# Antibody Fv design against an Actinomycetes transposase

Target, a transposase from Actinomycetes (possibly a single domain): MLAGVDDYDGVAYANMVFGEIDWGEVGEHNPATRAARKGTTEQNVHTEWATEACQDPRRWVRSAESRSGMTVKVTGWSASAGFLVTVVLAPKARPPGERWWGATAWKAKAAENKRYREG

Starting antibody Fv: VH: EVQLVESGGGLVKPGGSLKLSCAASGFTFSHYEMSWVRQSPEKRLEWVATIGISSSIVYYPDSVKGRFTISRDNAKNTLYLQMSSLRSDDTAIYYCTRIPNGSYALDYWGQGTILTVSS VL: DIVVTQSPKFMSTSAGDRVSITCKARQDIYKDLNWYQQKPGQSPKLLIYRASNRFTGVPDRFTGSGSGTDFTLTISSVQSEDVADYFCQQDLYGRSTFGAGTKLELK

Binder residues are marked HC (heavy chain) or LC (light chain) and numbered sequentially along each chain. All structures and binding effects described here were computed estimates, and confirming them would take experiments.

The site centred on the target loop D56, P57, R58 and R59, with E52 and Q55 in the preceding helix. Around it lay target V17 and E98 in other loops, W77 in a strand, and Y116 to E118 in a helix near the C terminus. In the starting model, HC CDR3 met the central loop, HC CDR2 met the preceding helix, and the light chain reached target R58, W77 and the C-terminal residues.

Each trial was built on and compared with the best design up to that point, called the reference.

## Trial 1: HC I99Y and HC Y104F

With HC I99Y and HC Y104F, predicted affinity fell sharply. HC I99 had rested on target P57, while HC Y104 had lain against target D56, P57 and R58 and hydrogen bonded to D56. The variant could not be placed reliably. Phenylalanine lacks the hydroxyl for that bond, and tyrosine may have crowded the proline, but the two effects were not separated.

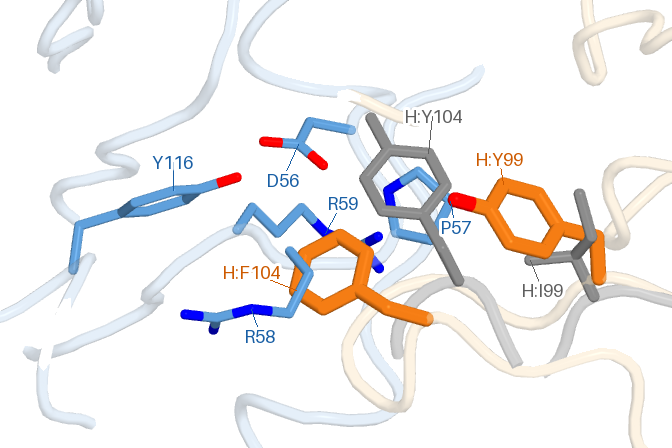
HC I99Y and HC Y104F near target D56, P57 and R58, with old side chains in gray, new ones in orange and target residues in blue. In every panel, a dashed line is a polar contact in that particular model; a bond that most other predictions lack is treated as absent in the text.

## Trial 2: HC I53L and HC N101T

The pair HC I53L and HC N101T scored far below the reference. HC I53 had packed against target Q55, and HC N101 had only grazed target A14, P57 and R59. No dependable binding arrangement emerged, and the old contacts did not explain why such modest changes cost so much.

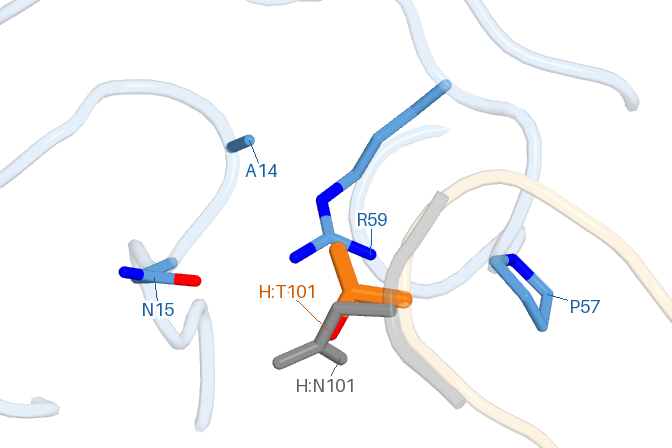
HC N101T beside target A14, N15, P57 and R59.

## Trial 3: HC H31Y, LC Y30R and LC Y93F

After HC H31Y, LC Y30R and LC Y93F, the modelled interaction got much weaker. HC H31 had contacted target V17 and hydrogen bonded to target E98, LC Y30 had leaned on target R117, and LC Y93 on target W77. The new contacts were uncertain. An arginine facing target R117 could have been repelled, although either other mutation may have contributed.

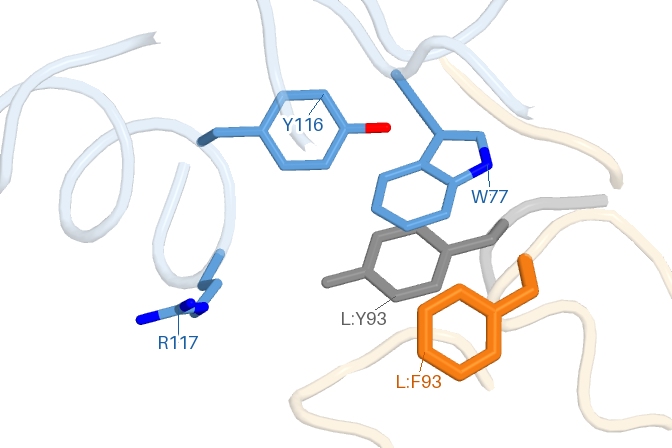
LC Y93F with target W77, Y116 and R117.

## Trial 4: HC S30N, HC S54P and LC Y93D

The variant with HC S30N, HC S54P and LC Y93D was far inferior by the score. HC S30 had made no lasting contact, but the HC S54 backbone had hydrogen bonded to target Q55. Proline restricts the backbone and lacks an amide hydrogen, while aspartate offers little surface for packing against target W77. Without a trustworthy pose, both remained possible causes.

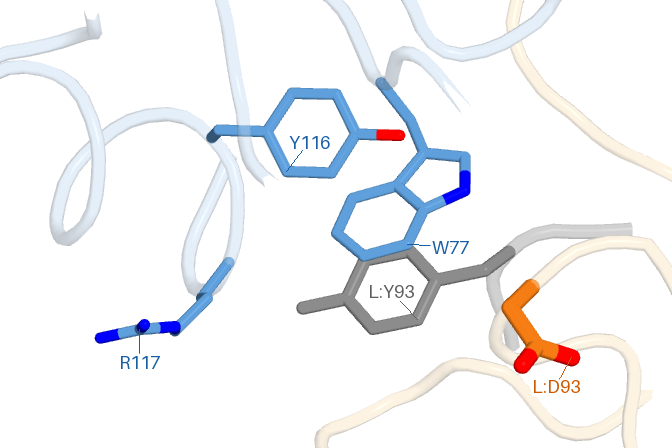
LC Y93D near target W77, Y116 and R117.

## Trial 5: HC I53T and LC Y93M

HC I53T with LC Y93M brought a large fall in predicted affinity. Threonine reduced the nonpolar side chain that had met target Q55, and methionine replaced the ring that had met target W77. Poorer packing at either spot was plausible, though the variant's placement stayed unresolved.

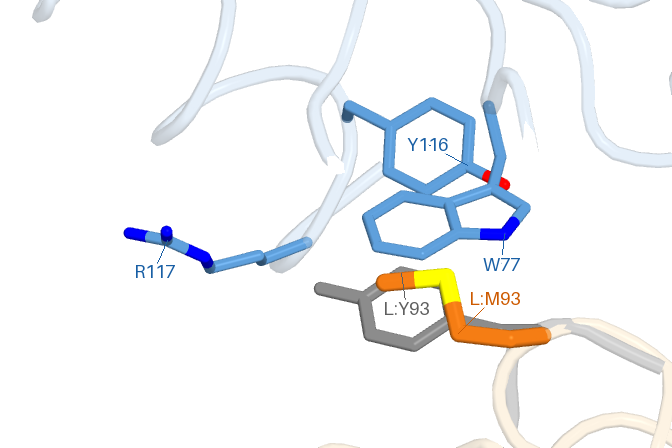
LC Y93M alongside target W77, Y116 and R117.

## Trial 6: HC G52A and HC I53L

The pair HC G52A and HC I53L scored above the reference, and both mutations were carried forward. HC G52 had lacked a steady contact, whereas alanine lightly touched target Q55. HC L53 kept the packing against Q55 and added a backbone hydrogen bond to it.

Alanine is less flexible than glycine and may have settled the loop against the helix. Because HC I53L had also appeared in trial 2, leucine could not be credited alone. In the new reference, HC Y104 and LC Y93 also reached target Y116.

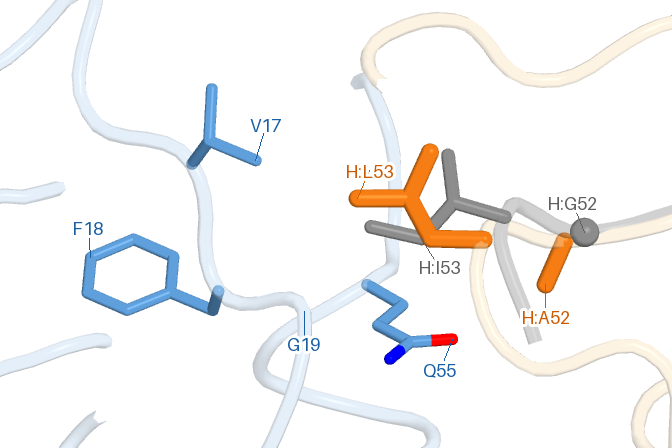
HC G52A and HC I53L with target V17, F18, G19 and Q55.

## Trial 7: HC H31R, LC R50L and LC Y93F

Combining HC H31R, LC R50L and LC Y93F made the modelled interaction far weaker. LC R50 had sat close to the like charge of target R58, but had also packed against it and hydrogen bonded to the target G119 backbone. Leucine removed the charge together with that bonding ability. The other mutations altered the partners of target E98 and W77, and with no credible pose the cause stayed open.

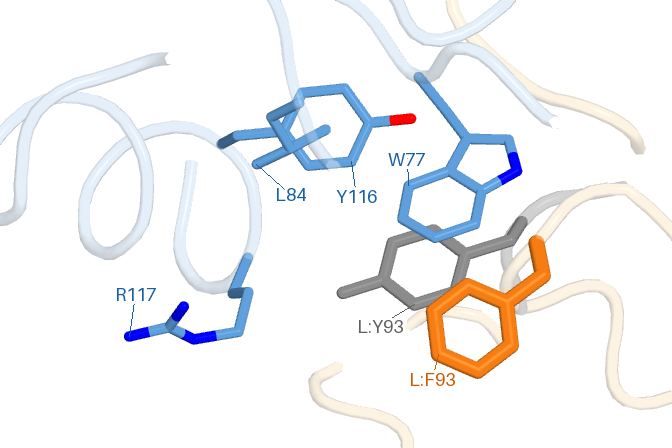
LC Y93F among target W77, L84, Y116 and R117.

## Trial 8: HC A52E and HC Y104F

With HC A52E and HC Y104F, the design was greatly inferior by the score. HC Y104 had hydrogen bonded to target D56 and Y116, and HC A52 had just brushed target Q55. The new geometry was undetermined. A second loss involving HC Y104F suggested that the hydroxyl mattered, although a long, charged glutamate may also have fitted badly.

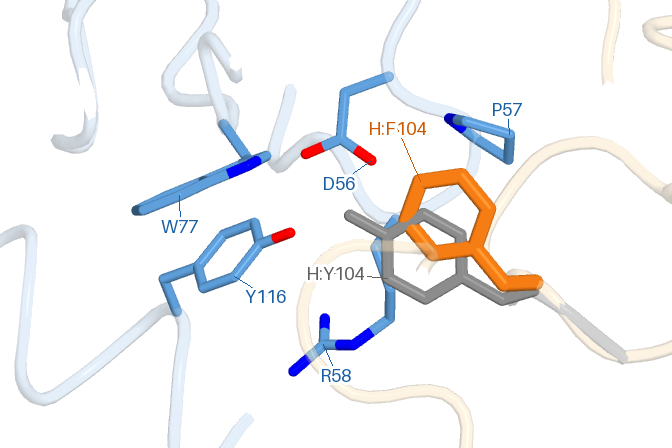
HC Y104F with target D56, P57, R58 and Y116.

## Trial 9: HC I57D, LC K31R and LC D32F

On adding HC I57D, LC K31R and LC D32F, predicted affinity fell steeply. HC I57 had packed against target T51 and E52, LC K31 had skimmed target E118, and LC D32 had formed a salt bridge with target R58. No reliable complex was predicted. Likely liabilities were an acid placed beside target E52 and an acid withdrawn from target R58.

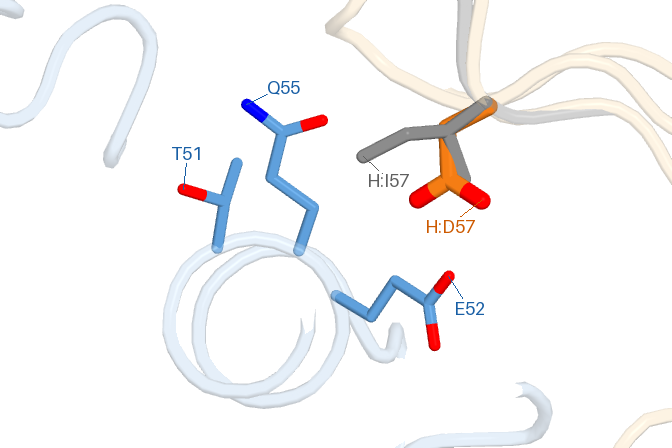
HC I57D beside target T51, E52 and Q55.

## Trial 10: HC N101D, HC G102N and LC D32L

Together, HC N101D, HC G102N and LC D32L scored far below the reference. HC N101 had made only marginal contacts, but HC G102 had shared a backbone-to-backbone hydrogen bond with target P57. Adding a side chain there may have distorted the loop, and leucine could not keep the salt bridge to target R58. The pose was too uncertain to check either idea.

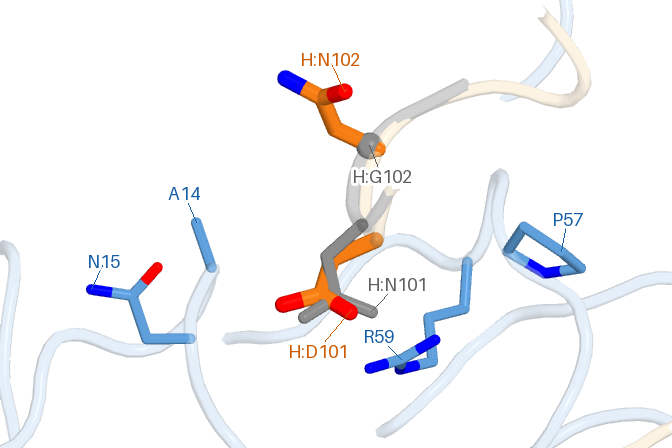
HC N101D and HC G102N near target A14, N15, P57 and R59.

## Trial 11: HC L53E, HC S54Y and LC Y30Q

HC L53E, HC S54Y and LC Y30Q left the modelled interaction much weaker. Both heavy-chain residues had held target Q55 through backbone hydrogen bonds, and LC Y30 had lain against target R117. New contacts could not be assigned. Added charge and bulk may have displaced the CDR2 backbone, or the lost light-chain ring may have mattered.

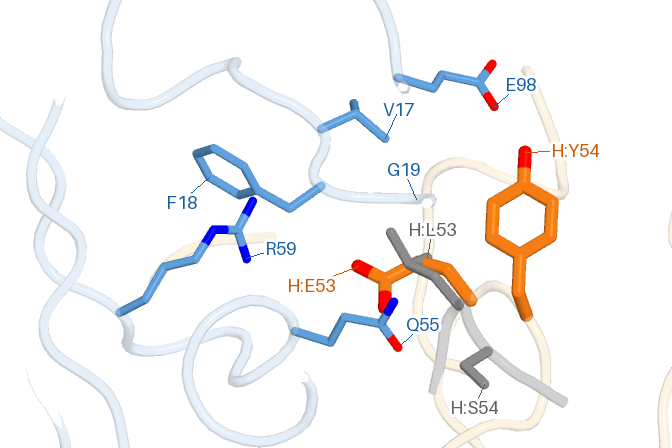
HC L53E and HC S54Y with target V17, F18, G19 and Q55.

## Trial 12: HC H31F and LC D32F

The variant with HC H31F and LC D32F proved far inferior by the score. HC F31 still touched target V17 but lost the packing and hydrogen bond with target E98. LC F32 lay against target R58 and R117 in place of the salt bridge.

The binder also shifted: HC Y104 lost its hydrogen bond to target Y116, and LC R50 left target R58, ending both their packing and their like-charge proximity. Aromatic packing apparently did not repay the lost polar contacts, though neither mutation was tested alone.

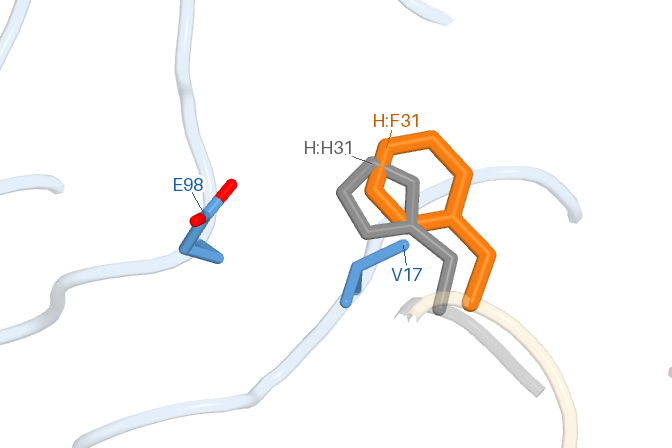
HC H31F beside target V17 and E98.

## Trial 13: HC L53F and LC Y93A

With HC L53F and LC Y93A, predicted affinity fell a long way. HC L53 had fitted against target Q55, and LC Y93 against target W77 and Y116. The variant found no convincing position. Phenylalanine may have been too bulky at the first site, or alanine too small at the second.

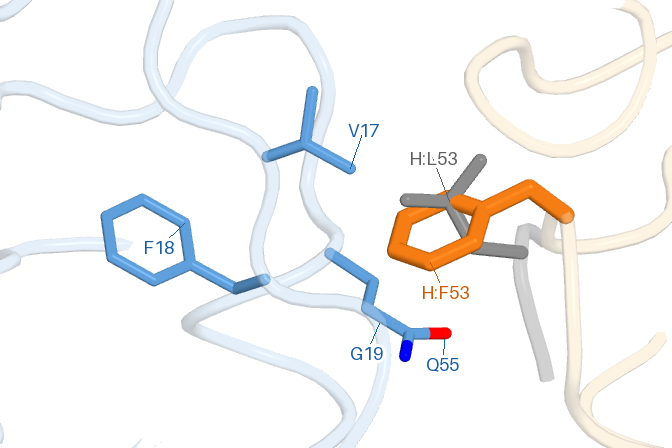
HC L53F near target V17, F18, G19 and Q55.

## Trial 14: HC G102K and HC Y104H

HC G102K plus HC Y104H scored below the reference by a wide margin. Both original residues had engaged target P57, with the tyrosine also bonding to target D56 and Y116. Lysine may have strained the loop or been repelled by target R58 and R59, and histidine may have fallen short of the tyrosine's partners. No firm pose was available to decide.

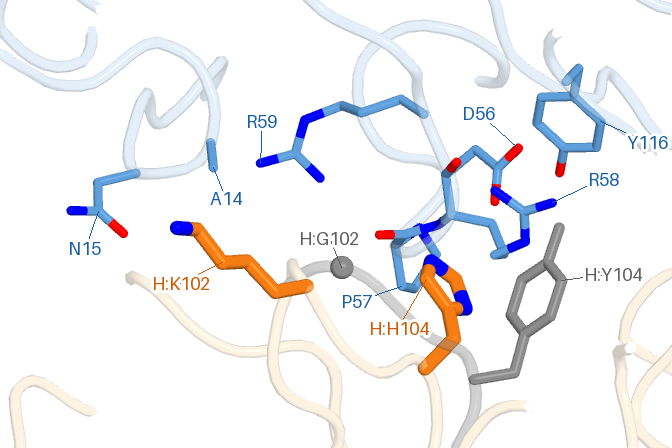
HC G102K and HC Y104H with target D56, P57, R58, R59 and Y116.

## Trial 15: HC H31Y and HC Y59L

Following HC H31Y and HC Y59L, the modelled interaction became far weaker. HC H31 had bonded to target E98, and HC Y59 had rested on target A79. The resulting arrangement was unclear. Tyrosine may not have reproduced the histidine's bonding geometry, and leucine may not have reached the alanine.

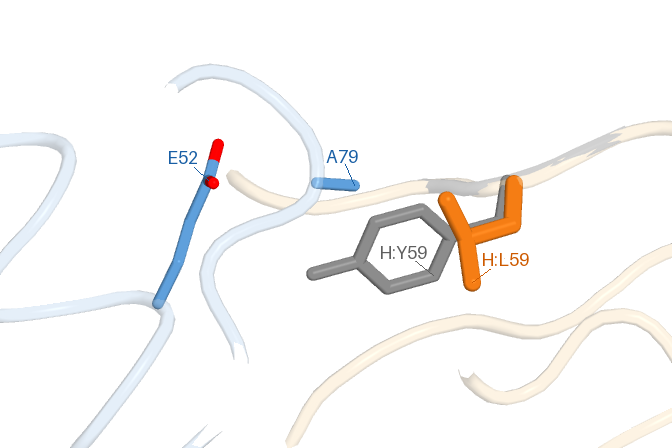
HC Y59L beside target E52 and A79.

## Trial 16: HC E33L, HC P100M and HC N101T

With HC E33L, HC P100M and HC N101T, predicted affinity rose, and all three mutations were kept. HC L33 packed against target P57 as the glutamate had, while HC M100, like the proline, only grazed it. HC T101 added target N15 to its faint contacts. Elsewhere, HC S54 gained a further hydrogen bond to target Q55, and HC Y104 lost its bond to target Y116.

Leucine plausibly suited the nonpolar ring of target P57 better than a carboxylate did, but no single mutation could take the credit. HC I53L and HC N101T, so costly together in trial 2, were now both present, suggesting that their effects depended on neighbouring residues.

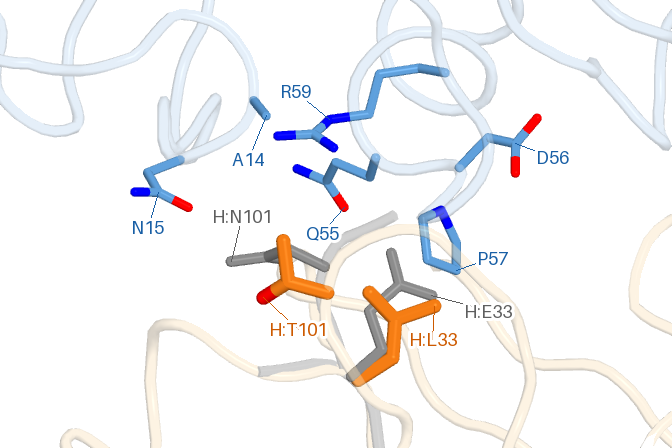
HC E33L and HC N101T near target A14, N15, P57 and R59.

## The resulting design

The best design came from trial 16 and scored far above the start, with a confidently predicted interface. It carried HC E33L, HC G52A, HC I53L, HC P100M and HC N101T, and its light chain was unchanged.

Final sequence: VH: EVQLVESGGGLVKPGGSLKLSCAASGFTFSHYLMSWVRQSPEKRLEWVATIALSSSIVYYPDSVKGRFTISRDNAKNTLYLQMSSLRSDDTAIYYCTRIMTGSYALDYWGQGTILTVSS VL: DIVVTQSPKFMSTSAGDRVSITCKARQDIYKDLNWYQQKPGQSPKLLIYRASNRFTGVPDRFTGSGSGTDFTLTISSVQSEDVADYFCQQDLYGRSTFGAGTKLELK

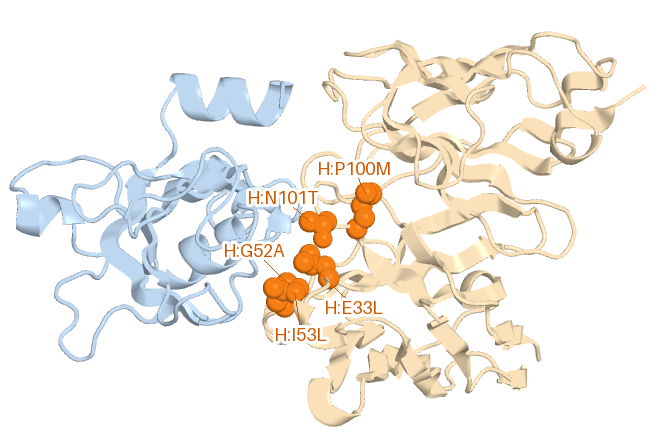
The whole final complex, with the target in pale blue, the binder in pale orange and side chains that differ from the start as orange spheres.

## What this target wants from a binder

At the central loop, the predictions favored nonpolar HC L33 and HC I99 around target P57, with glycine at HC 102 making the backbone hydrogen bond. They also favored tyrosine at HC 104 for target D56 and aspartate at LC 32 for target R58.

Along the adjacent helix, the preferred combination was a small HC A52, aliphatic HC L53 and hydrogen-bonding HC S54 at target Q55, with HC I57 against target T51 and E52. At the rim, the best model retained HC H31 for target E98, LC R50 for the target G119 backbone, and tyrosines at HC 59, LC 30 and LC 93 for target A79, R117 and W77, respectively.

The predictions disfavored variants that removed the salt bridge, replaced HC H31, HC G102, HC Y104 or LC Y93, or put acids, proline or additional aromatic rings into HC CDR2. Because every trial combined mutations, and most losing variants had no reliable pose, these position-by-position preferences remained inferences.